# Swapping side chains on a minibinder for an actinomycete membrane lipoprotein

The starting design is a 67-residue minibinder that lays its strands across strands, loops and a short helical stretch of its target, a membrane lipoprotein from Actinomycetes.

Target: MTRSRSTAIVALTALLALAGCAGRAGAGEAATRDEIARWSEPAGIAPELVHVTTVDGFDLATQSVGVSGGDGMAAAWVGTGTGGVGTVLLRADRYPDASAVPCADLPDSSEPVLRCSLTRGDVHVVLEGEGVEAAVLRAAADAVRVPGADELAHLFSEVQVAGPPVERGDLPPHGDGAPGDAPGAGG

Starting design: MAKINIYRYDGSKAEIELKEENLEDITKEDILKILEEYGIKDVVVVFYKYYDKDGNLVIPIFHFPKN

Predicted structure:
Amino acid sequence: MTRSRSTAIVALTALLALAGCAGRAGAGEAATRDEIARWSEPAGIAPELVHVTTVDGFDLATQSVGVSGGDGMAAAWVGTGTGGVGTVLLRADRYPDASAVPCADLPDSSEPVLRCSLTRGDVHVVLEGEGVEAAVLRAAADAVRVPGADELAHLFSEVQVAGPPVERGDLPPHGDGAPGDAPGAGG
Amino acid sequence: MAKINIYRYDGSKAEIELKEENLEDITKEDILKILEEYGIKDVVVVFYKYYDKDGNLVIPIFHFPKN
């Protein structure tokens, strides 16, 4: 058992903690929660659930981005032939998917559709690859991150506002104590 | 009305208006028939969007890989 892990691991447990923090801080350009919320909340997506990945040779399908599973997020990356053909679908949610193996444990396979999961803090991410090799899906999992501020306009460029026709009701809801004059406030 | 978004192997994109009323029930076979009716070939991916009964946006995706 001469794996290189045997030397680095024991002496560098502190690196694990630092790597965790550095991973977040090392992203450097990750957008703040407030920056993300400006884009995600009109779309019905919780800011903490906004995640992206990178798939070599694939492009984000901006028209695929939208709310999923209540206030989570879905997005797809599409390869059309020049760098490979297939899709990778990302879903970020508050709940784990027990049917998906961890991406780190995803075996090589010739199956046409592959699925795996990972976590980023309290966020559960499921990746589903169609027409892609397991190595592509594992690399996509490693690349899952919070988008940078420079990515937000593109990411949300075609997302429909989930939005809130709060004015759709001709009758305002309850006034709090002093609605001025609400004689018809039987409701 | 939903629009289907069509990606082709040459990198081009197209959109077609869906006439279907039950967007949650559209199958890959239905999409194939629509593509044939419009004479659209070399399709890699098709997807569209709709709102479900709870107001959530749903995005079905269909793949058409070359063999």

Binder N5, E15, F47 and K49 gather around target Q63. Binder Y7, Y9, V44 and V45 cover target V78, T80 and V85, while binder H63 reaches target T87 and E130. All structures and binding effects here are computed, not measured.

Each mutant carries swaps in the binder and is compared with the reference, the best design so far.

## N5K and R8P

Binder N5 hydrogen-bonds to target Q63, and binder R8 grazes target T80. Is the target predicted to be held more firmly after these swaps? No, less firmly.

No reliable pose emerges. Losing the asparagine's bond could hurt, as could proline in a strand, since it lacks a backbone NH.

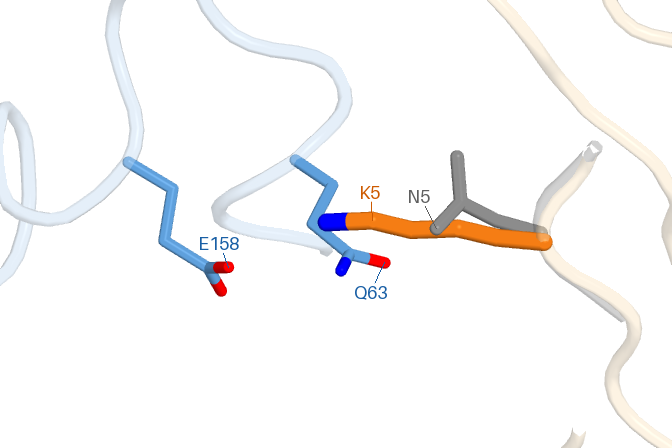
N5K overlaid on the reference pose, with the old side chain gray, the new one orange, and target Q63 and E158 blue. Each close-up shows one of several predicted models, with close polar atoms joined by dashes; the text counts only contacts that most of the models share.

## E15N and V44A

Binder E15 hydrogen-bonds to target Q63, and binder V44 rests against target T80. Does this mutant lose predicted affinity? No, it gains a great deal and becomes the reference.

Binder N15 only brushes target Q63, while binder A44 meets target T80 and V85. The pose shifts: target T80 gains a backbone hydrogen bond from binder R8 but loses binder Y7's packing, and binder N5 stops bonding to target Q63. The smaller alanine may allow closer seating, though neither swap is tested alone.

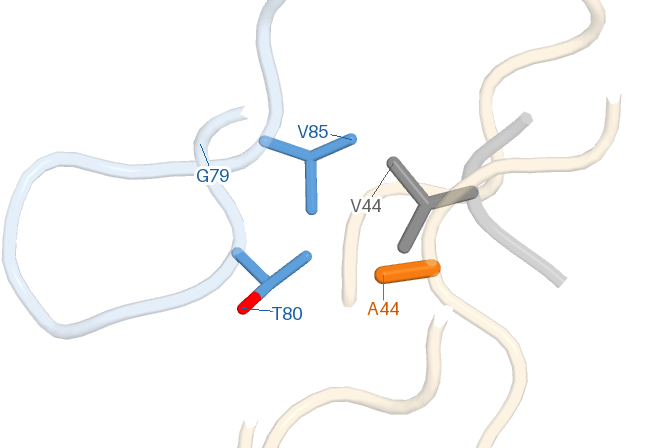
V44A beside target G79, T80 and V85.

## K3E and E17Q

Binder K3 forms a salt bridge with target E158; binder E17 has no lasting contact. How do these swaps alter the modelled interaction? It is greatly diminished.

Binder E3 hydrogen-bonds to target Q160 instead, and binder K13 takes over the salt bridge. The shifted pose adds some packing but loses contacts with target T80 and V65. Repulsion between the new glutamate and target E158 may drive the move.

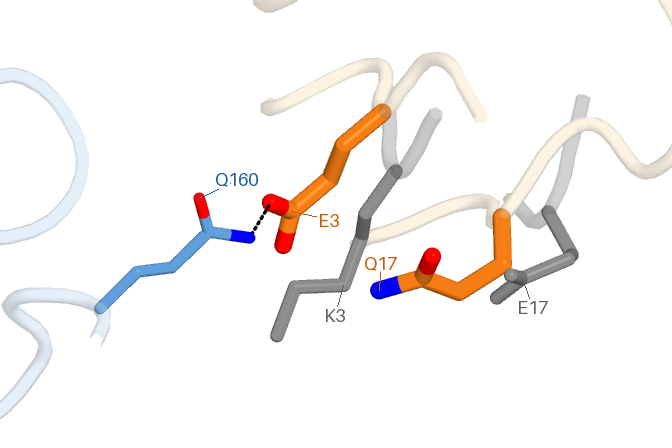
K3E and E17Q with target Q160, the reference overlaid on the mutant's pose.

## E17T

Binder E17 does not steadily touch the target. Would you expect threonine to give a firmer hold? No, the predicted hold is about as firm, and the reference stays.

Threonine finds no steady partner either, which probably explains the indifference.

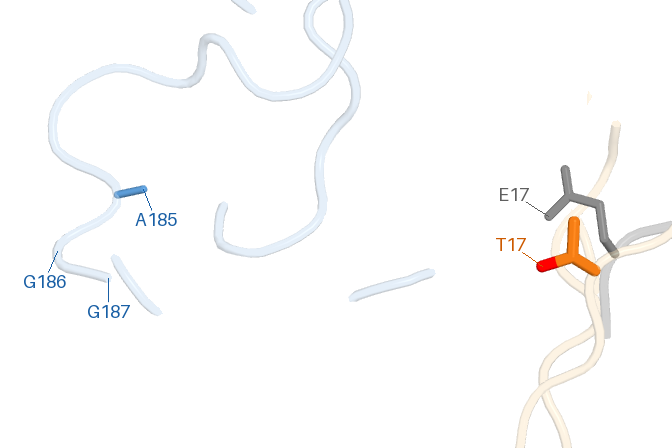
E17T with target A185, G186 and G187.

## K49N

Binder K49 hydrogen-bonds to the backbone of target Q63 and V65. Does asparagine here cost affinity? Yes, much predicted affinity is lost.

Binder N49 keeps the bond to target Q63 but not V65. The pose shifts, and binder R8 loses its bond to target T80. Asparagine is probably too short to span the same stretch of backbone.

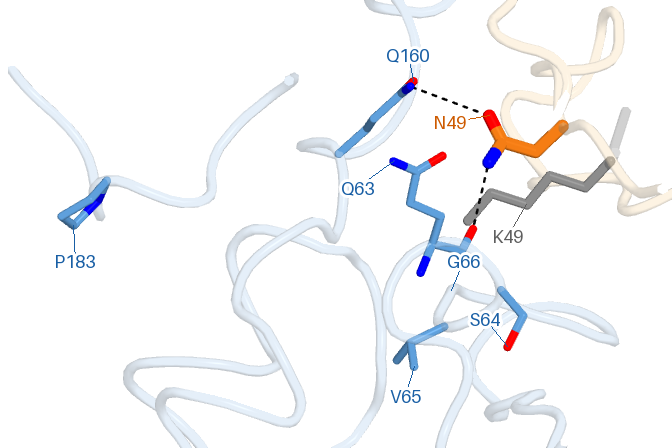
K49N with target Q63, S64, V65 and G66.

## I59M and F64Y

Binder I59 lightly touches target S64, A74, L89 and R91, and binder F64 skims target V85. What happens to the computed interaction? It is diminished.

Binder M59 leans on target S64, while binder Y64 has no steady contact. In the shifted pose binder V45 reaches target V85, but hydrogen bonds to target T80 and V67 disappear, perhaps outweighing the added packing.

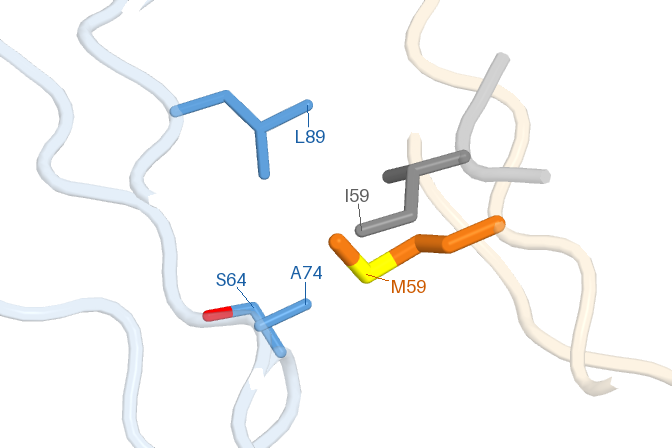
I59M with target S64, A74 and L89.

## A2L and K49E

Binder A2 has no regular partner, whereas binder K49 bonds to the backbone of target Q63 and V65. Is this mutant predicted to grip more firmly than the reference? No, far less firmly.

Binder L2 stays unengaged, and binder E49 merely grazes target Q63 and S64. The pose shifts, breaking binder Y51's bond to target V67. Glutamate cannot donate hydrogen bonds to backbone carbonyls; with K49N, this suggests that the position needs a long donor.

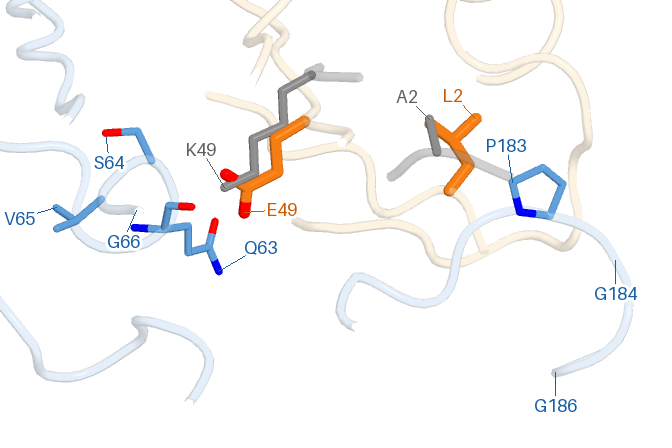
K49E and A2L, with target residues including Q63, S64, V65 and G66.

## K13R and H63Q

Binder K13 lacks a steady contact. Binder H63 hydrogen-bonds to target T87 and lies against target V85, G86 and E130. Does predicted affinity fall? No, it rises, and both swaps are carried forward.

Binder R13 rests on target Q63 and forms a salt bridge with target E158. The binder's new Q63 keeps the bond to target T87 and adds one to the backbone of target E130. Binder Y7 also gains a bond to target Q63. Either swap's added polar contacts could account for the gain.

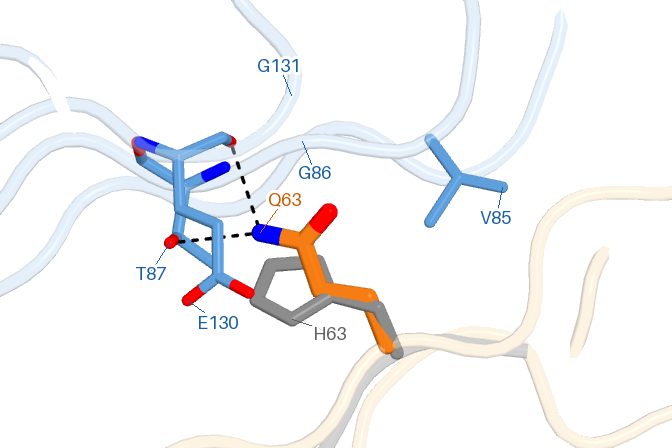
H63Q with target V85, G86, T87, E130 and G131.

## R13K and Q63D

Binder R13 pairs with target E158, and binder Q63 bonds to target T87 and E130. How does the modelled interaction respond to these swaps? It is sharply diminished.

No dependable pose is found. Earlier references tolerate lysine at binder position 13, so suspicion falls on placing a negative aspartate near target E130, though that swap is not isolated.

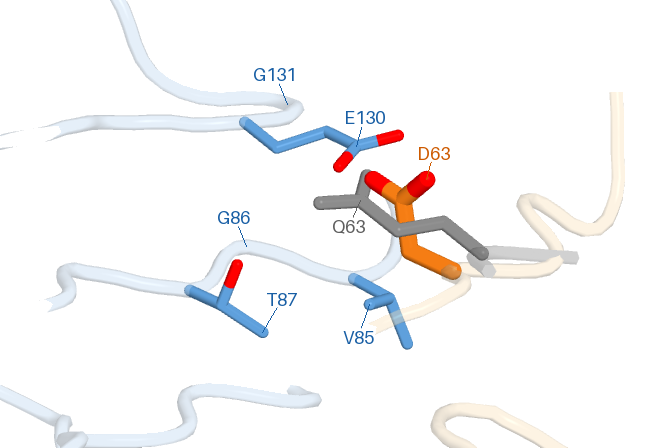
Q63D with target V85, G86, T87, E130 and G131.

## Y9S and A44W

Binder Y9 and A44 both lie against target V85 and contact target T80, the tyrosine through a backbone hydrogen bond. Do these swaps tighten the predicted hold? No, they loosen it greatly.

The mutant cannot be placed with confidence. Tryptophan may be too bulky for a spot that accepts alanine or valine, and serine gives up the tyrosine's packing surface.

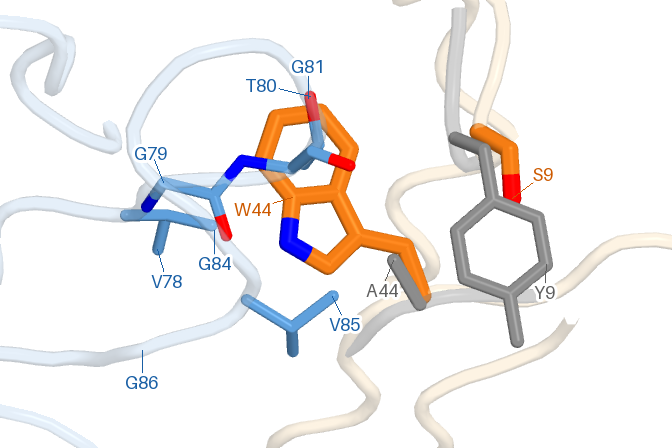
A44W and Y9S overlaid on the reference pose, with target residues including V78, T80 and V85.

## I61L

Binder I61 sits against target T87. Does the leucine mutant lose affinity? No, it gains predicted affinity and becomes the reference.

Binder L61 touches target L89 as well as T87, although binder Q63 gives up its contact with target V85 and its bond to the target E130 backbone. Leucine branches farther from the backbone than isoleucine, which plausibly lets it reach the nonpolar target L89.

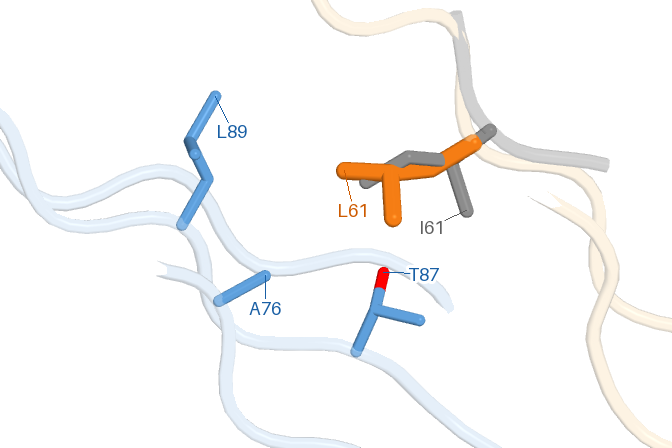
I61L with target A76, T87 and L89.

## I59T and Q63T

Binder I59 skims target S64, A74, L89 and R91. Binder Q63 bonds to target T87 and touches target G86 and E130. How do the threonines alter the computed interaction? It is much diminished.

The binder adopts a different pose, with its T59 brushing target S64, G66 and V67. Binder T63 touches target T87 and E130 without the hydrogen bond. Threonine may lack the reach of glutamine or histidine, though either swap could contribute.

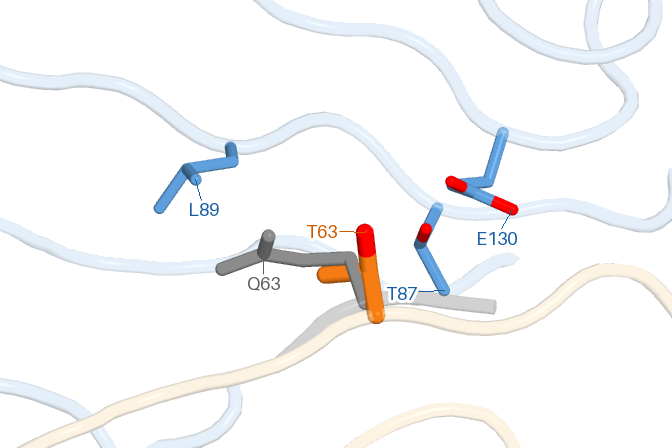
Q63T with target T87, L89 and E130, the reference overlaid on the mutant's pose.

## I59G and F64Q

Binder I59 makes glancing contacts around target S64 and L89, as binder F64 does with target V85. Is the target expected to be bound more firmly after these swaps? No, far less firmly.

No trustworthy pose results, and such light contacts do not explain so large a drop. These hydrophobic residues might support the binder's own fold.

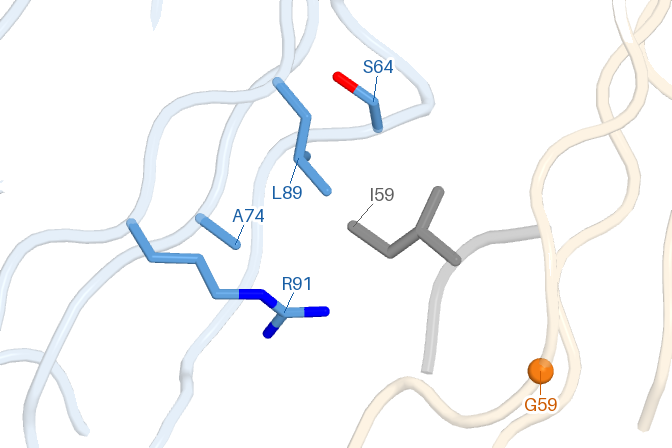
I59G overlaid on the reference pose, with target S64, A74, L89 and R91.

## K3R and F47L

In this reference binder K3 has no steady contact, while binder F47 covers target A61, Q63 and S64. Is predicted affinity lost? Yes, it drops.

Binder R3 grazes target Q63, and binder L47 retains only target S64. Target Q63 gains bonds to binder N5 and N15 but loses binder Y7, and binder Y9's bond to target T80 goes. Leucine probably cannot replace the ring's broad surface, though its effect is not isolated.

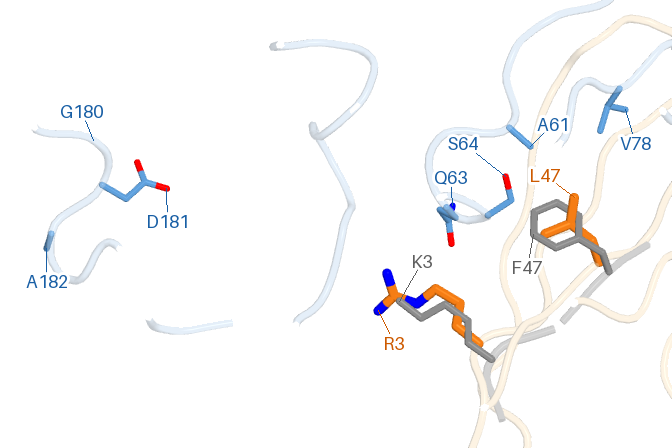
F47L and K3R, with target residues including A61, Q63, S64 and V78.

## Y7A and V45A

Binder Y7 spans target A61, Q63, V78 and T80, hydrogen-bonding to the glutamine. Binder V45 rests on target V78 and T87. What do alanines do to the modelled interaction? They diminish it severely.

No convincing pose remains. Trimming both side chains likely hollows out the interface over target V78.

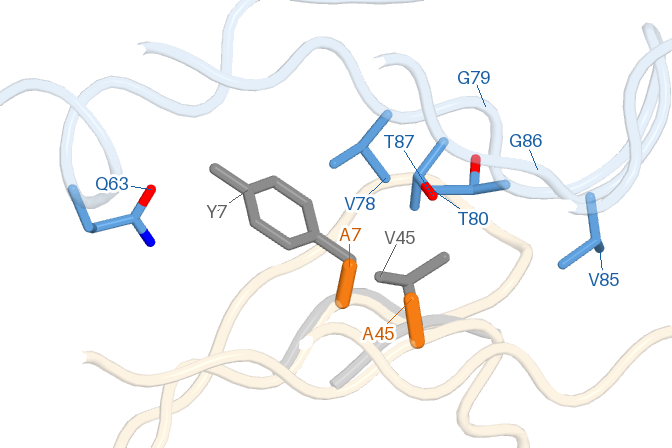
Y7A and V45A overlaid on the reference pose, with target residues including Q63, V78, T80 and T87.

## R8G and L61Y

Binder R8 just reaches target T80, and binder L61 lies on target T87 and L89. Does this mutant hold more firmly in the prediction? No, much less firmly.

Binder G8 still grazes target T80, but binder Y61 moves onto target E130. The pose shifts, losing packing at target Q63 and binder Y9's bond to target T80. Tyrosine may not fit leucine's niche, and glycine may loosen its strand.

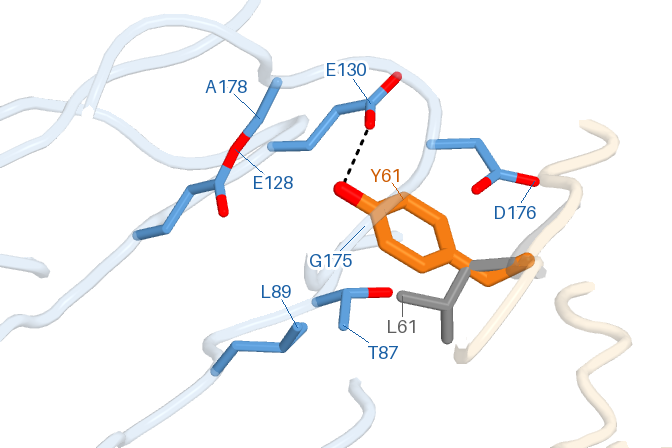
L61Y with target residues including T87, L89 and E130, the reference overlaid on the mutant's pose.

## What this target wants

The best design carries E15N, V44A, K13R, H63Q and I61L. It is predicted to bind far better than the start, with a confidently modelled interface.

Final design: MAKINIYRYDGSRANIELKEENLEDITKEDILKILEEYGIKDVAVVFYKYYDKDGNLVIPLFQFPKN

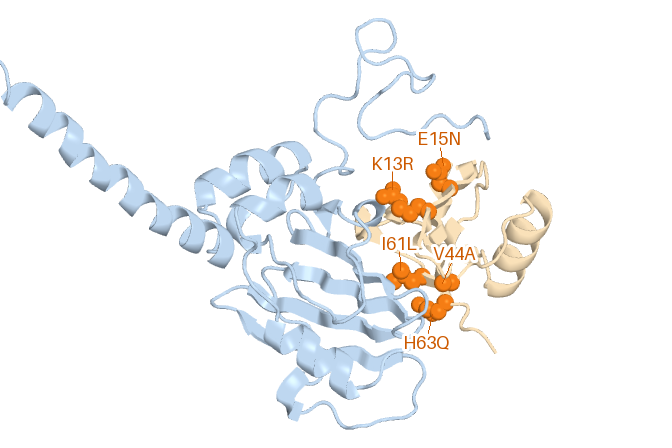
The final complex, with the target pale blue, the binder pale orange and the changed side chains as orange spheres.

Over target A61, Q63, V78, T80 and V85, the predictions favor aromatic rings at binder positions 7, 9 and 47, valine at 45 and a small residue at 44. Leucine at binder position 61 suits target T87 and L89.

They also favor polar side chains with reach: binder K49 for the target backbone, binder R13 for target E158, and binder Q63 for target T87. Binder Y51 and L57, never swapped, add hydrogen bonds to target V67 and R91, respectively.

On the binder, the predictions disfavor acidic residues at 3, 49 and 63, bulky rings at 44 and 61, proline or glycine at 8, and trimming the aromatic residues or I59. The preferences at 49 and for leucine at 61 rest on single swaps; the others are inferred from pairs and are less certain.